Interviewer: A methionine ringed by acidic residues marks this site on a bacterial acyl carrier protein. The target is: MADFEKIKSIIVEQLGVDESEVNIDAHFINDLGADSLDTVELVMALEEEFGVEISDEIAEKIQTVGDVIKHIDSLKQ

The starting antibody Fv, numbered sequentially along each chain, is: VH: EVQLQQSGTVLARPGTSVKMSCKASGYDFIRKIIHWVKQRPGQGLEWIGSIAPRFGITNYKQKFKGKAKLTAVTSASTAYMEVNSLTNEDSAVYYCTRGAALRGLDYWGQGTLVTVSA VL: DIQMTQTTSSLSASLGDRVTIGCRASQDIGTSLNWYQQKPDGAVRLLIYYADELASGVPSRFSGSGSGTHFSLTISNLEQEDIGTYFCHQHKKSPRTFGSGTKLEIK

Predicted structure:
């Protein structure tokens, strides 16, 4: 996996959720209380942190913590 | 050097609309969210909504849905807010401000004063 | 909506004093709480984010504390330039909401 602990820390910070709620299967909207704009804002925070650019198409499809990890992993390669 | 330059004071009649601007400079406009905040005279700050210029996606406080419309022109690095059907309750200073990925609203425009009177 | 309450609407203090401004959330917001300063001319700046993190360029005499539903902003060694109105702001849930503000005056 990509740097899961760093990504988790950003999710906790950005969404104000408990660390124990953040697992690979967690849905940002359904499980973590985010709305669509919170998810977009999270994507932008991750882009800034990892120095990557997430495509508009992929950003709109991100739903789970696992989606974020997978996409960040593919960009760091 | 990050700046949000807002358009000037508006004197408006009830029932009309106003469209105000917020021109961003000193950063990559599409990488940050723009929020809008209302302050009536002698009162506190009230969040209106936000826009992600990259996607054109907006989010509004319920009372402002249908009342305010947020747009952005990325080629001009400018966000806009239109407030329709103006009443005295819409007389306020309106701020645009930049979101810093939930680390707060880190840069604020100087405000646009809107005065609605007959 | 999450209501943010600042019970004290105005506050007078002397130069050099230690001043504490409170803020209460209507439900648990963790540490998703920021503080803003509005100067008398209307200019607004971020002071504190995530309840206790000092924003860039903000003097160290400002500090924040709290979590859950009770939060405070402390100004140590009050200076003339600290005149203004202080707002707490939650970003745990939409709509993001501000407290009513606490106006700080120097007597």
């Amino acid at each position: 996996m990509a740097d899961f602990e760093k990504i988790k820390s950003i999710i906790v910070e950005q969404l104000g959720v408990d660390e124990s709620e953040v697992n690979i299967d967690a849905h940002f909207i359904n499980d973590l209380g985010a709305d669509s704009l919170d998810t977009v804002e999270l994507v932008m925070a991750l882009e800034e942190e990892f120095g990557v650019e997430i495509s508009d198409e992929i950003a709109e499809k991100i739903q789970t913590v696992g989606d974020v990890i997978k996409h960040i992993d593919s960009l760091k390669q | 050097e990050v700046q949000l330059q807002q358009s000037g004071t508006v004197l408006a009649r009830p029932g009309t609309s106003v469209k105000m601007s917020c021109k961003a400079s000193g950063y990559d406009f599409i990488r940050k969210i723009i929020h809008w905040v209302k302050q009536r005279p002698g009162q506190g700050l009230e969040w209106i909504g936000s826009i992600a210029p990259r996607f054109g996606i907006t989010n509004y406080k319920q009372k402002f849905k249908g009342k305010a419309k947020l747009t952005a022109v990325t080629s001009a690095s400018t966000a806009y807010m239109e407030v329709n059907s103006l009443t005295n309750e819409d007389s306020a200073v309106y701020y645009c401000t930049r979101g810093a990925a939930l680390r707060g609203l880190d840069y604020w425009g100087q405000g646009t004063l809107v005065t609605v009177s007959a | 909506d999450i209501q943010m309450t600042q019970t004290t609407s105005s506050l007078s203090a002397s130069l050099g004093d230690r001043v504490t401004i409170g803020c209460r959330a209507s439900q648990d917001i963790g540490t998703s709480l920021n503080w803003y300063q509005q100067k008398p001319d209307g200019a607004v700046r971020l002071l504190i984010y995530y309840a206790d993190e000092l924003a860039s360029g903000v003097p160290s005499r400002f500090s924040g504390s709290g979590s859950g539903t009770h939060f405070s902003l402390t100004i140590s060694n009050l200076e003339q330039e600290d005149i203004g109105t202080y707002f707490c702001h939650q970003h745990k849930k939409s709509p993001r909401t501000f407290g009513s503000g606490t106006k700080l005056e120097i007597k």

How should we read the results?

Designer: Every structure and binding effect here is a computed prediction, not a measurement. Each variant is compared with the reference, the best design so far.

Interviewer: Variant 1 makes VH R54→Q, L102→F and R103→N. R54 pairs with the target's E47 and D56 and hydrogen-bonds to its I54 backbone. L102 rests on target Q14, while R103 has no steady partner.

Designer: The predicted effect is negative, and no reliable pose emerges. Glutamine cannot form R54's salt bridges, a plausible but unisolated cause.

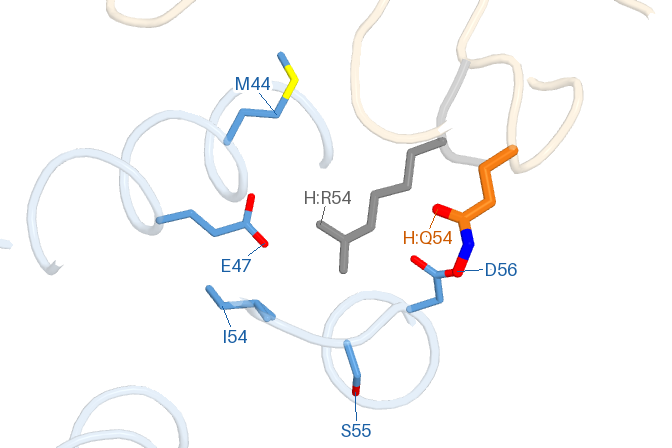
VH R54→Q near target E47, I54 and D56, with old side chains gray, new ones orange and target residues blue. Throughout, dashed lines are the polar contacts of just the one model drawn; some don't hold up in repeat predictions, and the text doesn't count them.

Interviewer: Variant 2 tries VH R31→G, I57→Y and L102→M, at positions touching target E47, L37 and Q14 respectively.

Designer: It is expected to reduce affinity. Glycine gives up a salt bridge and tyrosine adds bulk, but the placement is too uncertain to blame either.

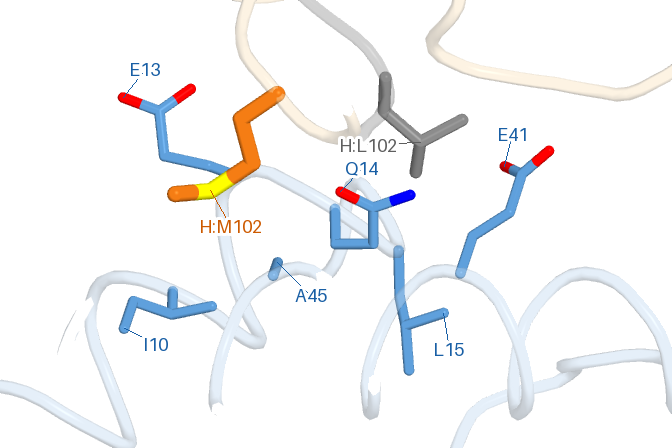
VH L102→M beside target E13, Q14 and L15.

Interviewer: Variant 3 combines VH I33→P and I57→V with VL G30→S. I33 lies against target L37, E41 and M44, I57 against L37, and G30 has no regular contact.

Designer: Again the predicted effect is negative, without a dependable pose. Proline may distort the backbone at a central packing position.

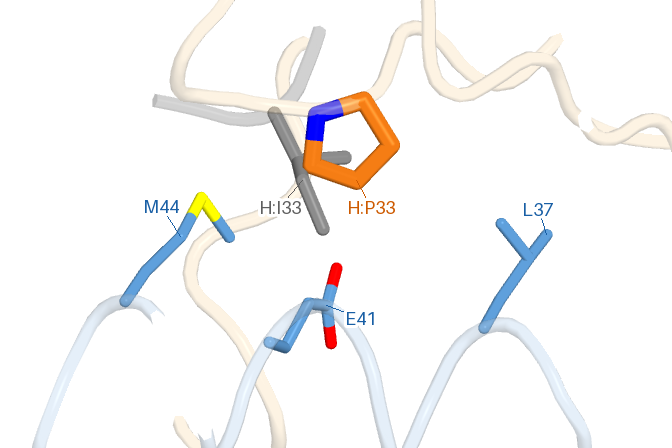
VH I33→P with target L37, E41 and M44.

Interviewer: Variant 4 repeats VH I57→V, beside target L37, adding VH A100→L and VL Y50→R and S94→R. Y50 grazes target E13; A100 and S94 lack steady contacts.

Designer: This is expected to enhance affinity and becomes the reference. V57 covers target S36 and L37, and L100 reaches M44 and A45. R50 pairs with E13, and R94 with D38 and E41. Added hydrophobic contact and complementary charge probably both help.

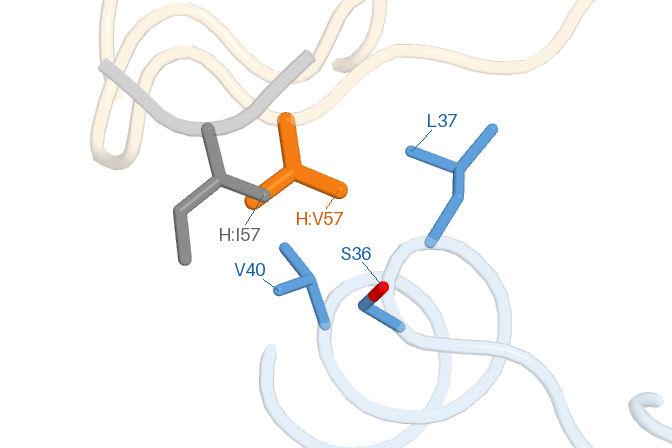
VH I57→V with target S36, L37 and V40.

Interviewer: Variant 5 brings VH K32→R and A101→S, plus VL G30→S. K32 pairs with target E48, while the others currently hold nothing.

Designer: The predicted effect is positive, so all three carry forward. R32 keeps the E48 salt bridge, and S30 stays unengaged. S101 hydrogen-bonds to target Q14 and E41, suggesting that a small polar side chain suits this spot.

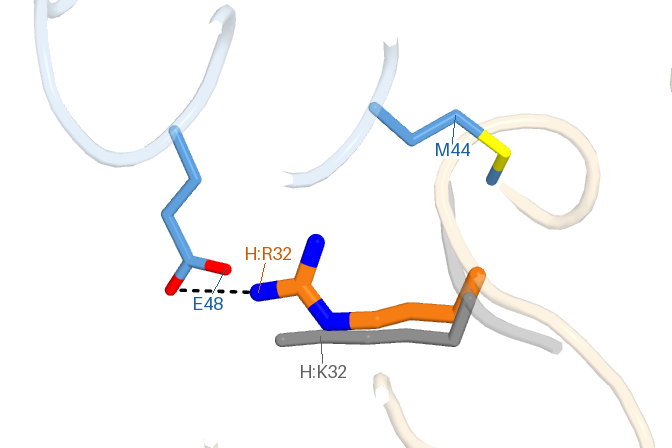
VH K32→R near target M44 and E48.

Interviewer: Variant 6 has VH R31→F and F55→L, with VL R50→S and R96→Y. R31 pairs with target E47 and E53, R50 with E13, and R96 with E41. F55 covers V40, D56, A59 and E60.

Designer: Expect a large reduction in affinity. S50 loses contact, and the other replacements only brush the target. Shedding three positive charges and a broad aromatic surface together is probably too costly.

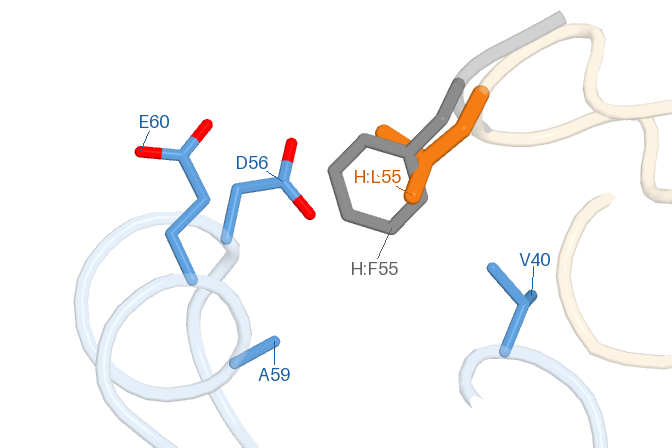
VH F55→L with target V40, D56, A59 and E60.

Interviewer: Variant 7 makes VH V57→T and L100→A, and VL R50→Y. The old residues touch target S36 and L37, M44 and A45, and E13, respectively.

Designer: Here the predicted effect is strongly negative. T57 keeps its neighbors, but A100 falls short of the target, and Y50 trades a salt bridge for a hydrogen bond. VH S101 also releases target E41. Undoing two substitutions from variant 4 likely outweighs the threonine, though nothing separates them.

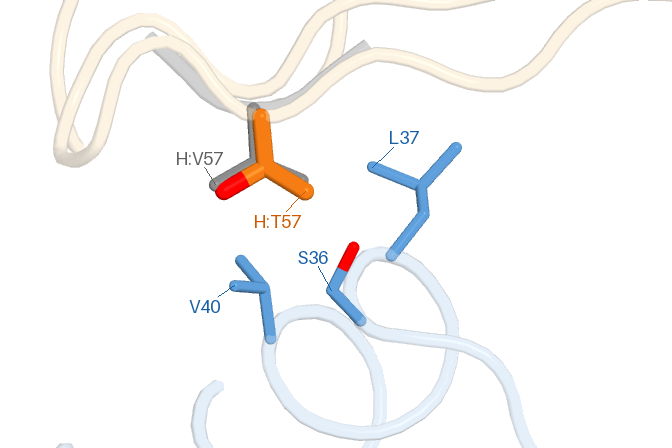
VH V57→T beside target S36, L37 and V40.

Interviewer: Variant 8 is VH R31→N, A52→W and R54→Y. A52 now sits against target V40, R31 pairs with E47 and E53, and R54 with E47 and D56.

Designer: It is expected to reduce affinity sharply, with no trustworthy pose. Tryptophan may crowd V40, while both arginines' salt bridges are forfeited.

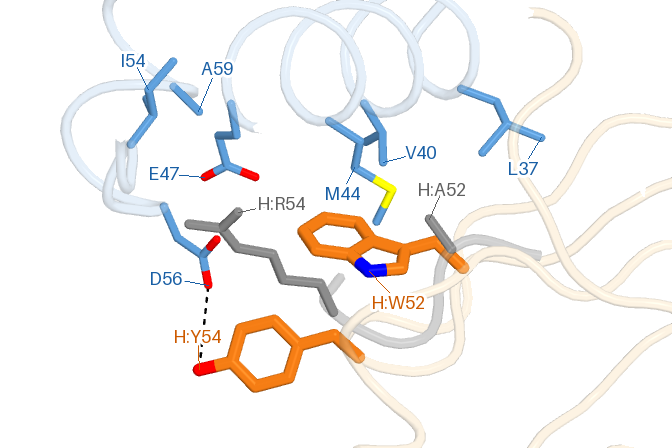
VH R54→Y and A52→W near target V40, M44, E47 and D56.

Interviewer: Variant 9 uses VH F55→A and L100→P, with VL R50→Q. That alters the ring over target V40 and A59, the leucine on M44 and A45, and E13's partner.

Designer: The predicted effect is heavily negative. A55 and Q50 lose their contacts, and P100 rests on target E41 instead. New contacts elsewhere apparently cannot replace that packing and charge pairing.

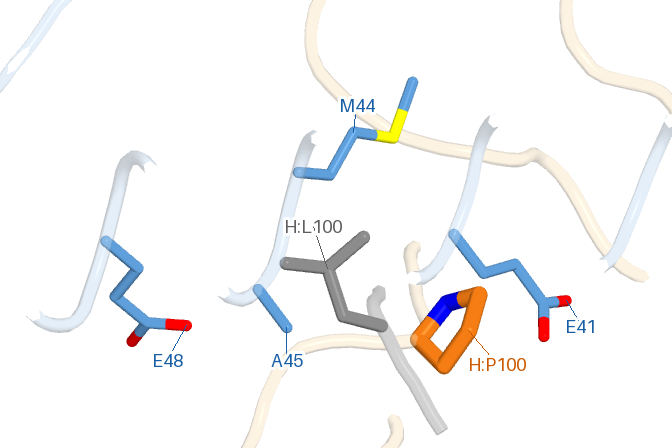
VH L100→P with target E41, M44 and A45.

Interviewer: Variant 10 makes VH R31→H, R32→L, A52→R and S101→Q. The arginines pair with target E47, E53 and E48; A52 touches V40, and S101 bonds to Q14 and E41.

Designer: Affinity is expected to be greatly reduced. No pose is convincing, so I can only suspect that lost salt bridges and crowding at two small positions contribute.

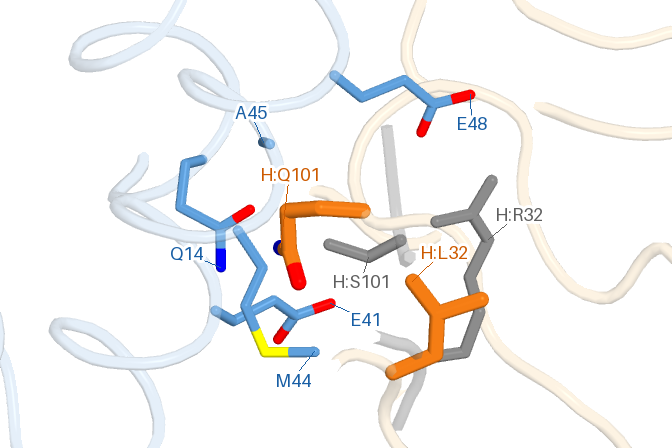
VH S101→Q and R32→L, laid onto the earlier pose, near target Q14, E41 and E48.

Interviewer: Variant 11 has VH I33→V, A52→V and L100→K, plus VL R94→H. The VH trio touches target V40, E41, M44 and A45, and R94 now pairs with D35 and D38.

Designer: A strongly negative effect is predicted, and the pose is unresolved. Lysine may put charge against hydrophobic M44, a poor fit even on an acidic target.

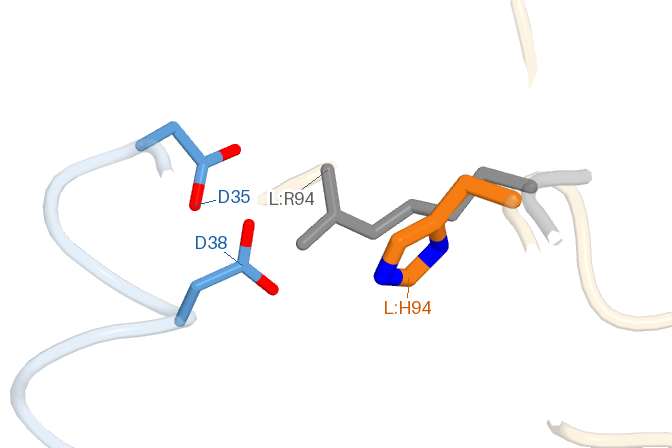
VL R94→H, laid onto the earlier pose, with target D35 and D38.

Interviewer: Variant 12 tries VH N59→Y and R103→N, and VL R50→Y. N59 bonds to target D35 and touches L37. R103 now pairs with E49, and R50 with E13.

Designer: This is expected to reduce affinity. Y59 lies on target S36 and L37 while VH V57 loses both, suggesting displacement. The D35 hydrogen bond and both salt bridges also disappear.

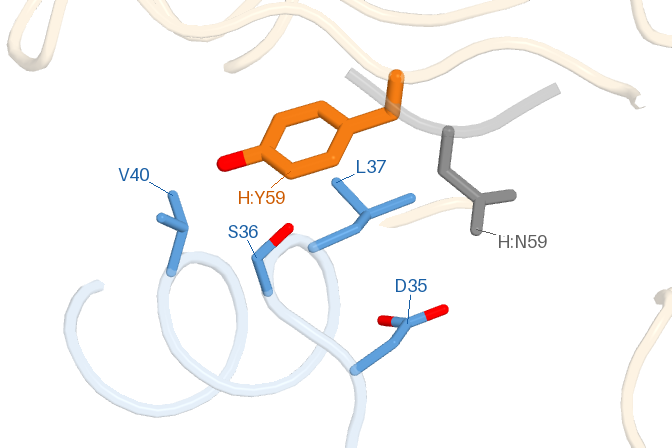
VH N59→Y near target D35, S36 and L37.

Interviewer: Variant 13 makes VH R31→L and I33→L, with VL R94→S. R31 pairs with target E47 and E53, R94 with D35 and D38, and I33 contacts E41 and M44.

Designer: The predicted effect is positive, giving a new reference. L33 spans target L37, E41 and M44, L31 skims M44, and S94 has no lasting contact. Better central packing may help, but the contacts don't fully explain a gain despite lost salt bridges. Those two arginines appear dispensable here.

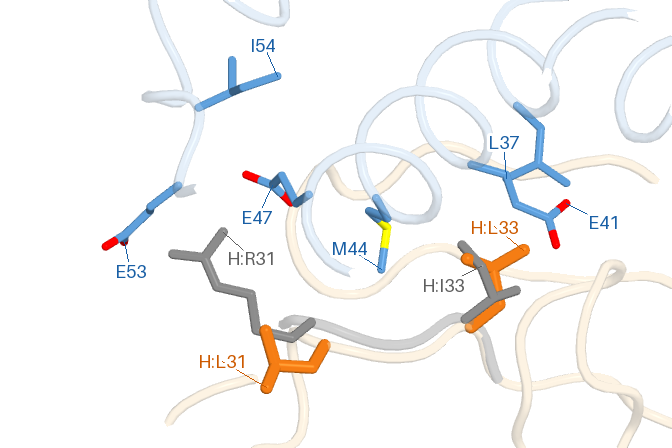
VH I33→L and R31→L near target L37, E41, M44 and E47.

Interviewer: Variant 14 has VH L31→F and R103→E, plus VL K93→R. L31 grazes target M44, R103 pairs with E49, and K93 brushes G16.

Designer: It is expected to reduce affinity substantially. F31 meets target E53 and R93 stays marginal, while E103 finds no partner. Reversing a charge near acidic E49 is the likeliest cause.

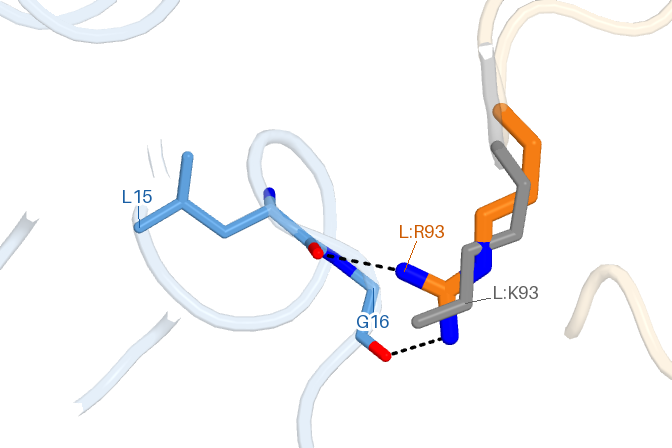
VL K93→R beside target L15 and G16.

Interviewer: Variant 15 makes VH R32→F, L33→A, S50→D and L100→F. R32 pairs with target E48, L33 covers L37, E41 and M44, S50 grazes L37, and L100 touches M44.

Designer: The predicted effect is markedly negative, and the pose changes. F32 and A33 retain only glancing contacts, and F100 nothing steady. D50 hydrogen-bonds to target S36 but sits near like-charged D35. Losing the packing around M44 may explain the shift.

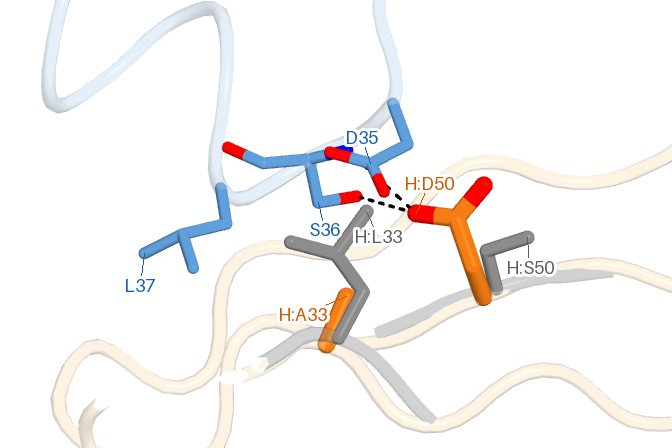
VH L33→A and S50→D, with the old binder laid onto the new pose, near target D35, S36 and L37.

Interviewer: Which design comes out best?

Designer: Variant 13, whose sequence is: VH: EVQLQQSGTVLARPGTSVKMSCKASGYDFILRLIHWVKQRPGQGLEWIGSIAPRFGVTNYKQKFKGKAKLTAVTSASTAYMEVNSLTNEDSAVYYCTRGLSLRGLDYWGQGTLVTVSA VL: DIQMTQTTSSLSASLGDRVTIGCRASQDISTSLNWYQQKPDGAVRLLIYRADELASGVPSRFSGSGSGTHFSLTISNLEQEDIGTYFCHQHKKSPRTFGSGTKLEIK

It carries VH R31→L, K32→R, I33→L, I57→V, A100→L and A101→S, with VL G30→S and Y50→R. It is expected to enhance affinity greatly over the start, with moderate confidence in the modelled interface.

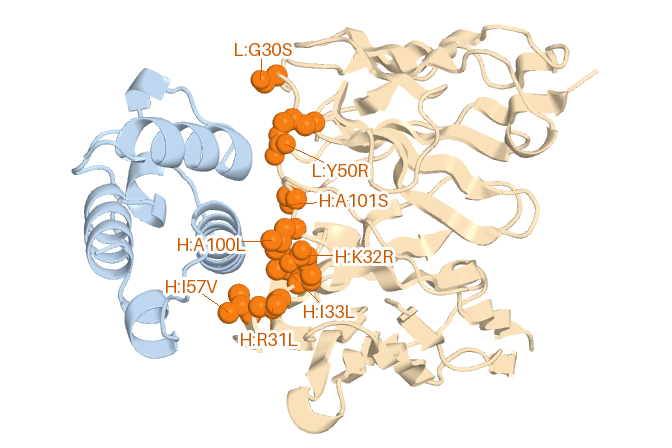
The final complex, target pale blue and binder pale orange, with side chains that differ from the start as orange spheres.

Interviewer: What does this target want from a binder?

Designer: The predictions favor a hydrophobic center: VH L33, F55, V57 and L100 over the target's L37, V40 and M44. Around it, they favor arginines: VH R32 for target E48, R54 for E47 and D56, R103 for E49, and VL R50 for E13 and R96 for E41. Compact polar VH N59 and S101 supply hydrogen bonds to target D35 and E41.

They disfavor shrinking the central hydrophobic residues drastically, bulk at VH 52, proline in the contact loops, and acidic side chains facing the target's acids. Because substitutions always come in groups, these remain inferences. Positive charge is not needed everywhere, as VH 31 and VL 94 suggest.